# Minibinder design against a small CPxCG-related zinc finger protein

The target was a small CPxCG-related zinc finger protein from Desulfobulbales, possibly one domain of it. Its site combined strands and loops bearing aromatic, aliphatic and charged side chains, which faced helices 1 and 2 of an 85-residue minibinder.

Target sequence: MKQMKCPDCGAQSFYVKDPDDRFTISEFSLEGGALEYTGEEPEDERIEVLDESEIFCDRCAWHDRLRAIKPTK

Starting binder: SMSLSAYRYYAEMFRDMLDFLERKGKLKEPAIRFYRRHRNYISNNGDGDIADLLSRLDSAIDSGDYEAIRDALKEIIAKLEAKLQ

Structures and outcomes alike were computed, with each substitution's effect inferred from a predicted interface rather than measured. Each candidate was made from the running best and compared with it.

## Helix 2 and the acidic patch

Candidate 1 combined F34I and R37M in helix 2. Binder Phe34 had touched target Phe23, while binder Arg37 had lain against target Tyr15 and formed salt bridges with target Glu27 and Asp58. Predicted binding was greatly improved, and this became the running best. Ile34 reached target Ile25 as well as Phe23, and Met37 kept arginine's neighbors without the salt bridges. Binder Phe20 also replaced Met17 against target Phe23. Better nonpolar packing may have outweighed the lost charge pairs, though neither substitution was tested alone.

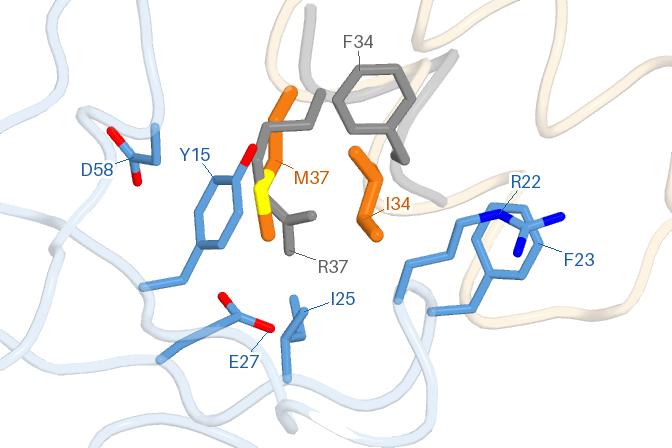
R37M and F34I with target Tyr15, Phe23, Ile25, Glu27 and Asp58; old side chains are gray, new ones orange and target residues blue. Dashes in these pictures mark polar contacts in a single prediction; the text goes by what most predictions agree on, which may be fewer bonds.

## Helix 1 and the target's aromatic residues

Candidate 2 made F20Y in helix 1, where the phenylalanine had rested on target Phe23. The substitution was predicted to be neutral and was not kept. Tyrosine made the same contact, suggesting that its hydroxyl added little.

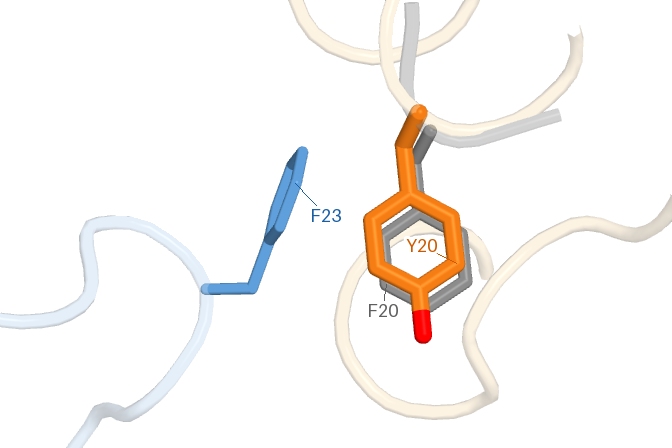
F20Y beside target Phe23.

Candidate 3 made Y9F in helix 1. The tyrosine had hydrogen-bonded to target Tyr15 and sat against target Phe56, Ala61 and His63. The change was predicted to stabilize the complex and was carried forward. Phe9 lost the hydrogen bond but kept the other contacts. Perhaps that bond had not repaid the cost of taking the hydroxyl out of water.

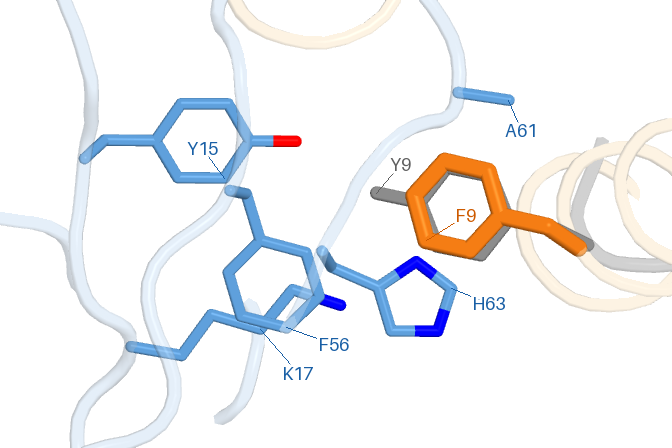
Y9F among target Tyr15, Phe56, Ala61 and His63.

Candidate 4 joined F20L to the loop substitutions K26S and K28S. Binder Phe20 and Lys28 had touched target Phe23, Lys28 had also formed a salt bridge with target Asp21, and Lys26 had lacked a lasting partner. Together they were predicted to be beneficial, giving a new running best. Neither serine steadily engaged the target, but Leu20 stayed on target Phe23 and binder Met17 returned to it. The smaller leucine may have let helix 1 settle around that ring, although its contribution was not isolated.

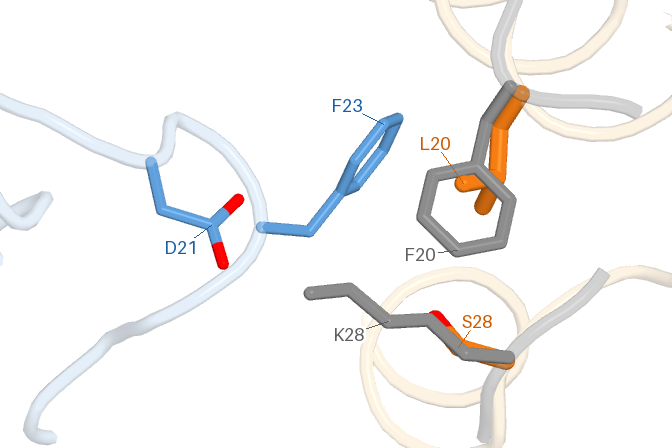
F20L and K28S near target Asp21 and Phe23.

## The surface around target Tyr15 and Asp58

Candidate 5 carried M37N and Y41I in helix 2. Met37 had covered target Tyr15, Glu27 and Asp58, and Tyr41 had leaned on target Arg59 and Cys60. Predicted binding was sharply reduced, so the running best stood. Asn37 hydrogen-bonded to target Asp58 and Arg59, while Ile41 retained only Cys60. Helix 1 contacts also rearranged, and binder Tyr10 lost its hydrogen bond to the backbone of target Cys60. The new polar bonds apparently could not replace the coverage of the larger side chains.

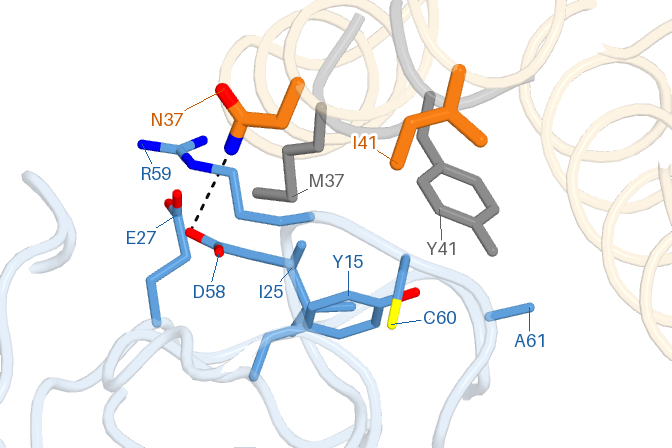
M37N and Y41I with target Tyr15, Glu27, Asp58, Arg59 and Cys60.

Candidate 6 introduced L20H, M37K and H38N. Leu20 had met target Phe23, and Met37 target Tyr15 and the acidic pair. His38, in helix 2, had touched target Asp58 and hydrogen-bonded to target Tyr15 and the Cys60 backbone. The set was predicted to be strongly deleterious and was dropped. His20 stayed on target Phe23 and Lys37 formed salt bridges with both acids, but Asn38 only grazed the target, and binder Tyr10 lost its bond to target Cys60. The missing hydrogen bonds may have cost more than the charge pairs supplied.

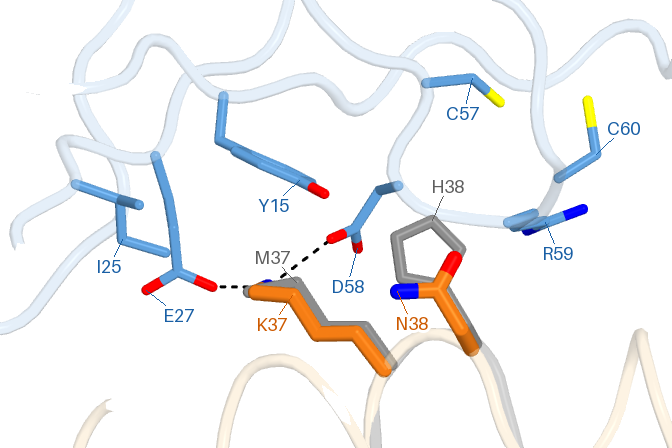
M37K and H38N with target Tyr15, Glu27, Asp58 and Cys60.

Candidate 7 paired F9Y with M37D. Phe9 had lain on target Phe56, Ala61 and His63, and Met37 across target Tyr15, Glu27 and Asp58. The pair was predicted to destabilize the complex severely and was discarded. Tyr9 regained its bond to target Tyr15, while Asp37 brought negative charge close to both acids. Repulsion probably compounded the cost of undoing Y9F.

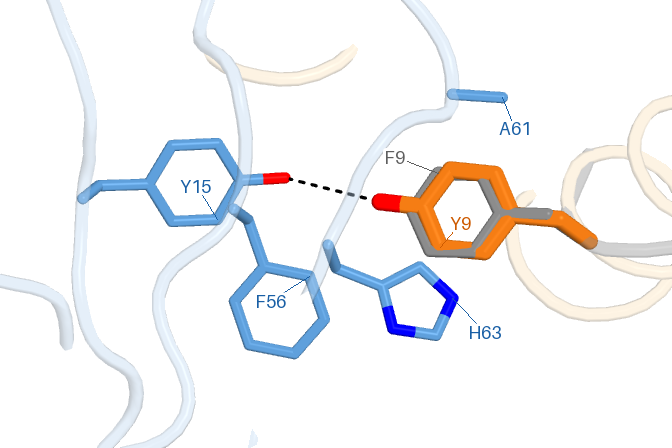
F9Y among target Tyr15, Phe56, Ala61 and His63.

Candidate 8 combined F9K, A31V and M37F. Phe9 had occupied the target's Phe56 patch, Ala31 in helix 2 had touched target Phe23, and Met37 had spanned target Tyr15 and the acids. Predicted binding fell steeply, and none was retained. The binder could not be placed reliably, so contacts could not explain the result.

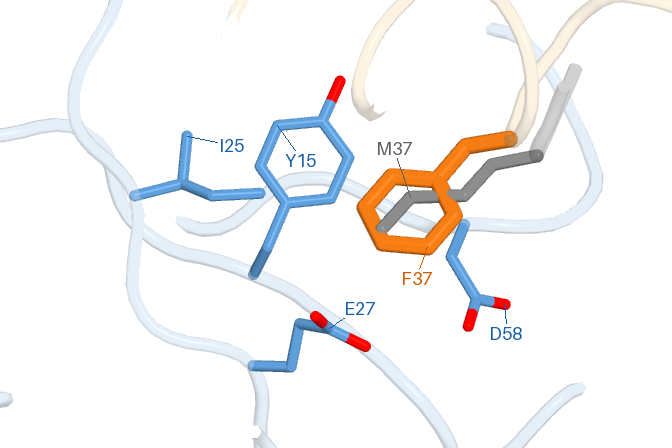
M37F with target Tyr15, Ile25, Glu27 and Asp58.

## The target's Phe56 patch and Phe23 loop

Candidate 9 made F9L alone, replacing the ring that had contacted target Phe56, Ala61 and His63. Predicted binding was essentially unchanged, and Phe9 stayed. Leucine reached the same residues, suggesting that nonpolar bulk mattered more here than aromaticity.

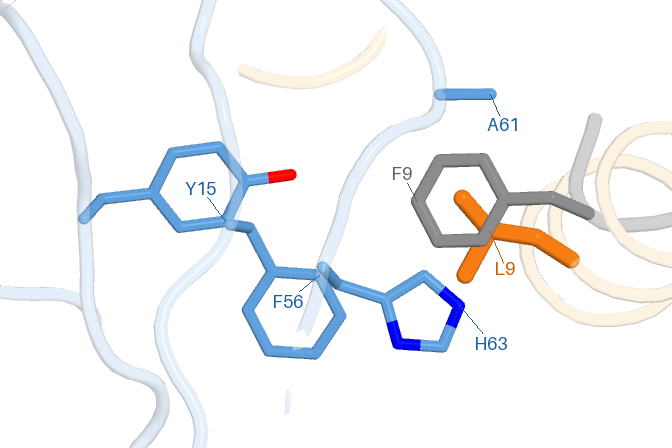
F9L among target Tyr15, Phe56, Ala61 and His63.

Candidate 10 made D16R in helix 1. The aspartate had lain against target Arg22 and Phe23, forming a salt bridge with the former. This was predicted to be deleterious and was not adopted. Arg16 still touched both residues, but an attractive charge pair had become two neighboring positive charges, the likely source of the penalty.

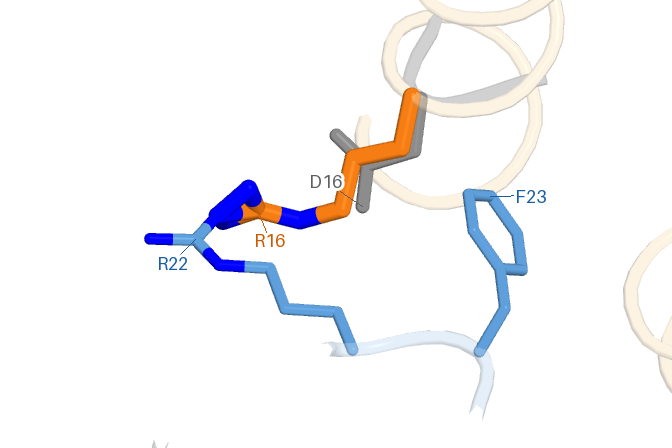
D16R beside target Arg22 and Phe23.

Candidate 11 placed P30L and A31R in helix 2, where both original residues had nestled against target Phe23. The pair was predicted to destabilize the complex greatly and was set aside. No dependable binding arrangement emerged. Larger side chains may have crowded the ring, but there were no reliable contacts to confirm this.

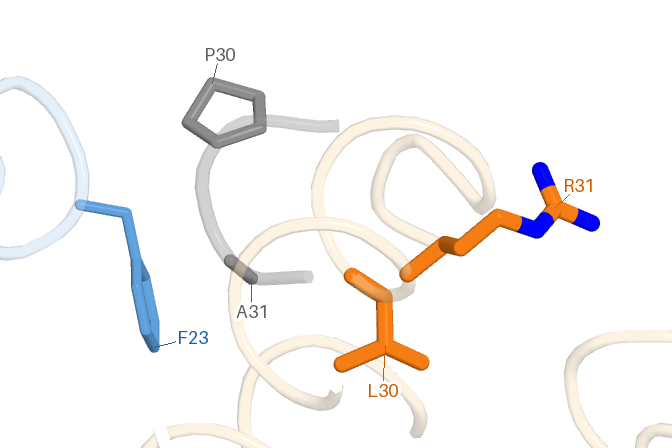
P30L and A31R near target Phe23, with the variant laid onto the earlier design's pose.

## Across the binder's helices

Candidate 12 combined A6V, A31S and M37L. Ala6 in helix 1 had just brushed target Ala61, Ala31 had met target Phe23, and Met37 had covered target Tyr15, Glu27 and Asp58. Predicted binding was reduced, leaving the running best in place. Val6 engaged target Ala61 more fully and Ser31 kept its partner, but Leu37 missed target Glu27. Binder Tyr10 lost its bond to target Cys60, and binder Met17 left target Phe23. Branched leucine may have lacked methionine's reach, although any of the three could have contributed.

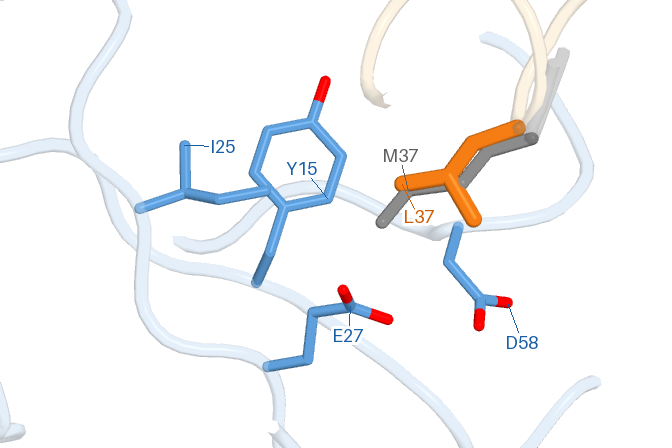
M37L with target Tyr15, Ile25, Glu27 and Asp58.

Candidate 13 made P30W and H38Y. Pro30 had touched target Phe23, while His38 had sat by target Asp58 and bonded to target Tyr15 and the Cys60 backbone. The combination was predicted to be highly deleterious and was rejected. Trp30 additionally reached target Ile25. Tyr38 kept the bond to target Tyr15, spread over target Asp58 through Cys60, and switched its backbone bond to target Cys57. Binder Tyr10 also lost its bond to target Cys60, so the broader contact may have come at the expense of well-placed hydrogen bonds.

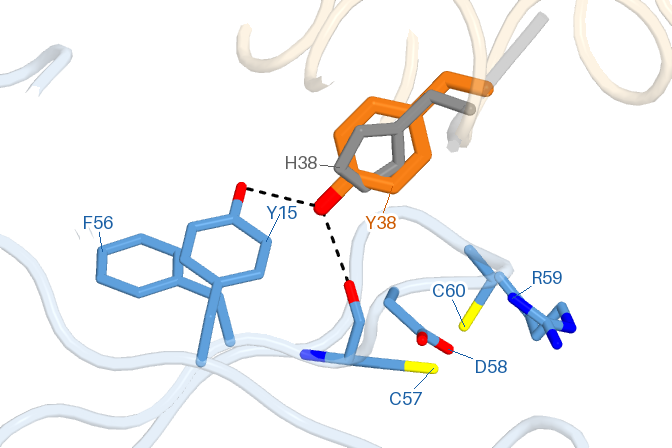
H38Y with target Tyr15, Cys57, Asp58, Arg59 and Cys60.

Candidate 14 made E67N in helix 4, where the glutamate had made no persistent contact with the target. The predicted effect was neutral, and Glu67 remained. Asparagine likewise found no partner, as expected away from the interface.

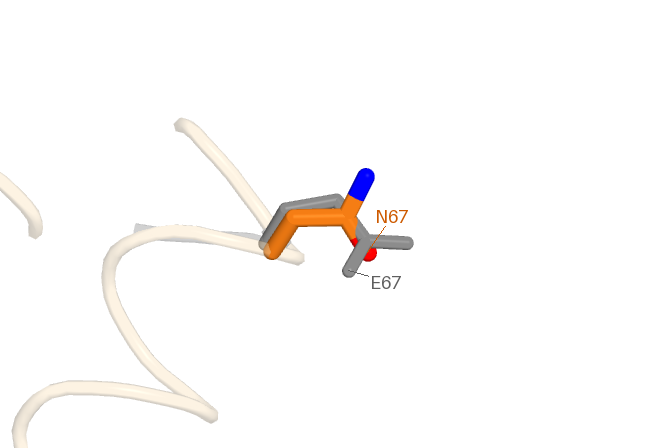
E67N, with no target residue close enough to be drawn.

Candidate 15 paired D16Y with I34K. Asp16 had touched target Phe23 and paired with target Arg22, while Ile34 had bridged target Phe23 and Ile25. Predicted binding was greatly reduced, and both were dropped. The binder's placement was too uncertain to assign contacts. Removing a salt bridge and putting charge against a nonpolar patch were both plausible causes.

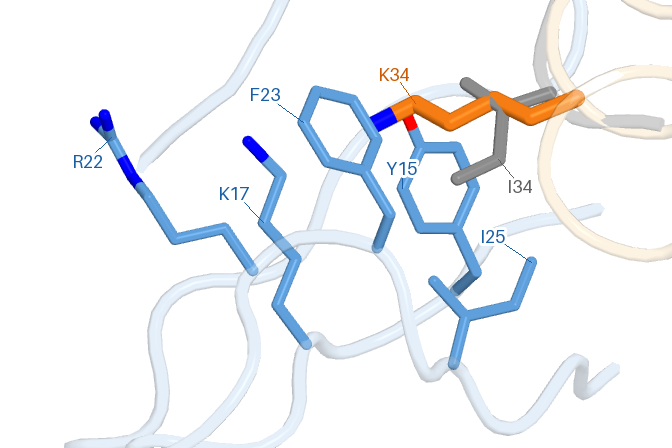
I34K with target Tyr15, Arg22, Phe23 and Ile25.

Candidate 16 brought together F9R, A31I and Y41W. Phe9 had contacted target Phe56, Ala61 and His63, Ala31 target Phe23, and Tyr41 target Arg59 and Cys60. The trio was predicted to destabilize the complex strongly and was not kept. Arg9 hydrogen-bonded to target Tyr15 but lost His63 and approached the target's positive Lys17, while Trp41 retained only target Cys60. Ile31 still met target Phe23, but binder Met17, Pro30 and Ile34 no longer did. Repulsion and crowding may both have played a part.

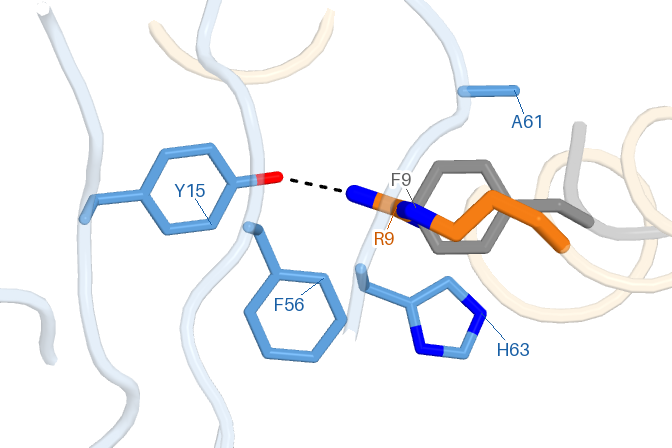
F9R among target Tyr15, Phe56, Ala61 and His63.

## The whole interface

The overall best was candidate 4, carrying Y9F, F20L, K26S, K28S, F34I and R37M. Its interface was modelled with confidence, and its predicted binding was greatly improved over the start.

Final binder: SMSLSAYRFYAEMFRDMLDLLERKGSLSEPAIRIYRMHRNYISNNGDGDIADLLSRLDSAIDSGDYEAIRDALKEIIAKLEAKLQ

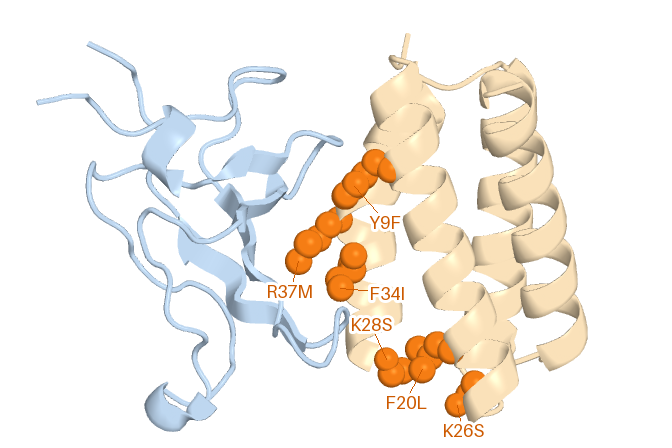
The final complex, with the target pale blue, the binder pale orange and side chains that differ from the start as orange spheres.

The predictions favored a nonpolar cradle for target Phe23, built from binder Met17, Leu20 and Ile34 with compact Pro30 and Ala31. Beside it, they preferred aspartate at binder position 16, opposite target Arg22. The target's Phe56, Ala61 and His63 patch suited phenylalanine or leucine at binder position 9.

Across target Tyr15, Glu27 and Asp58, designs with long, uncharged Met37 fared best, although that position was never varied alone. Binder Arg33 supplied a salt bridge to target Glu27, binder Tyr10 and His38 hydrogen-bonded to the target's Cys60 backbone, and binder Tyr41 covered target Arg59 and Cys60.

The predictions argued against arginine at binder position 16 and tyrosine at 9. Less certainly, because the substitutions came in groups, they disfavored charge at 9, 34 or 37, extra bulk at 30 and 31, and replacement of His38 or Tyr41.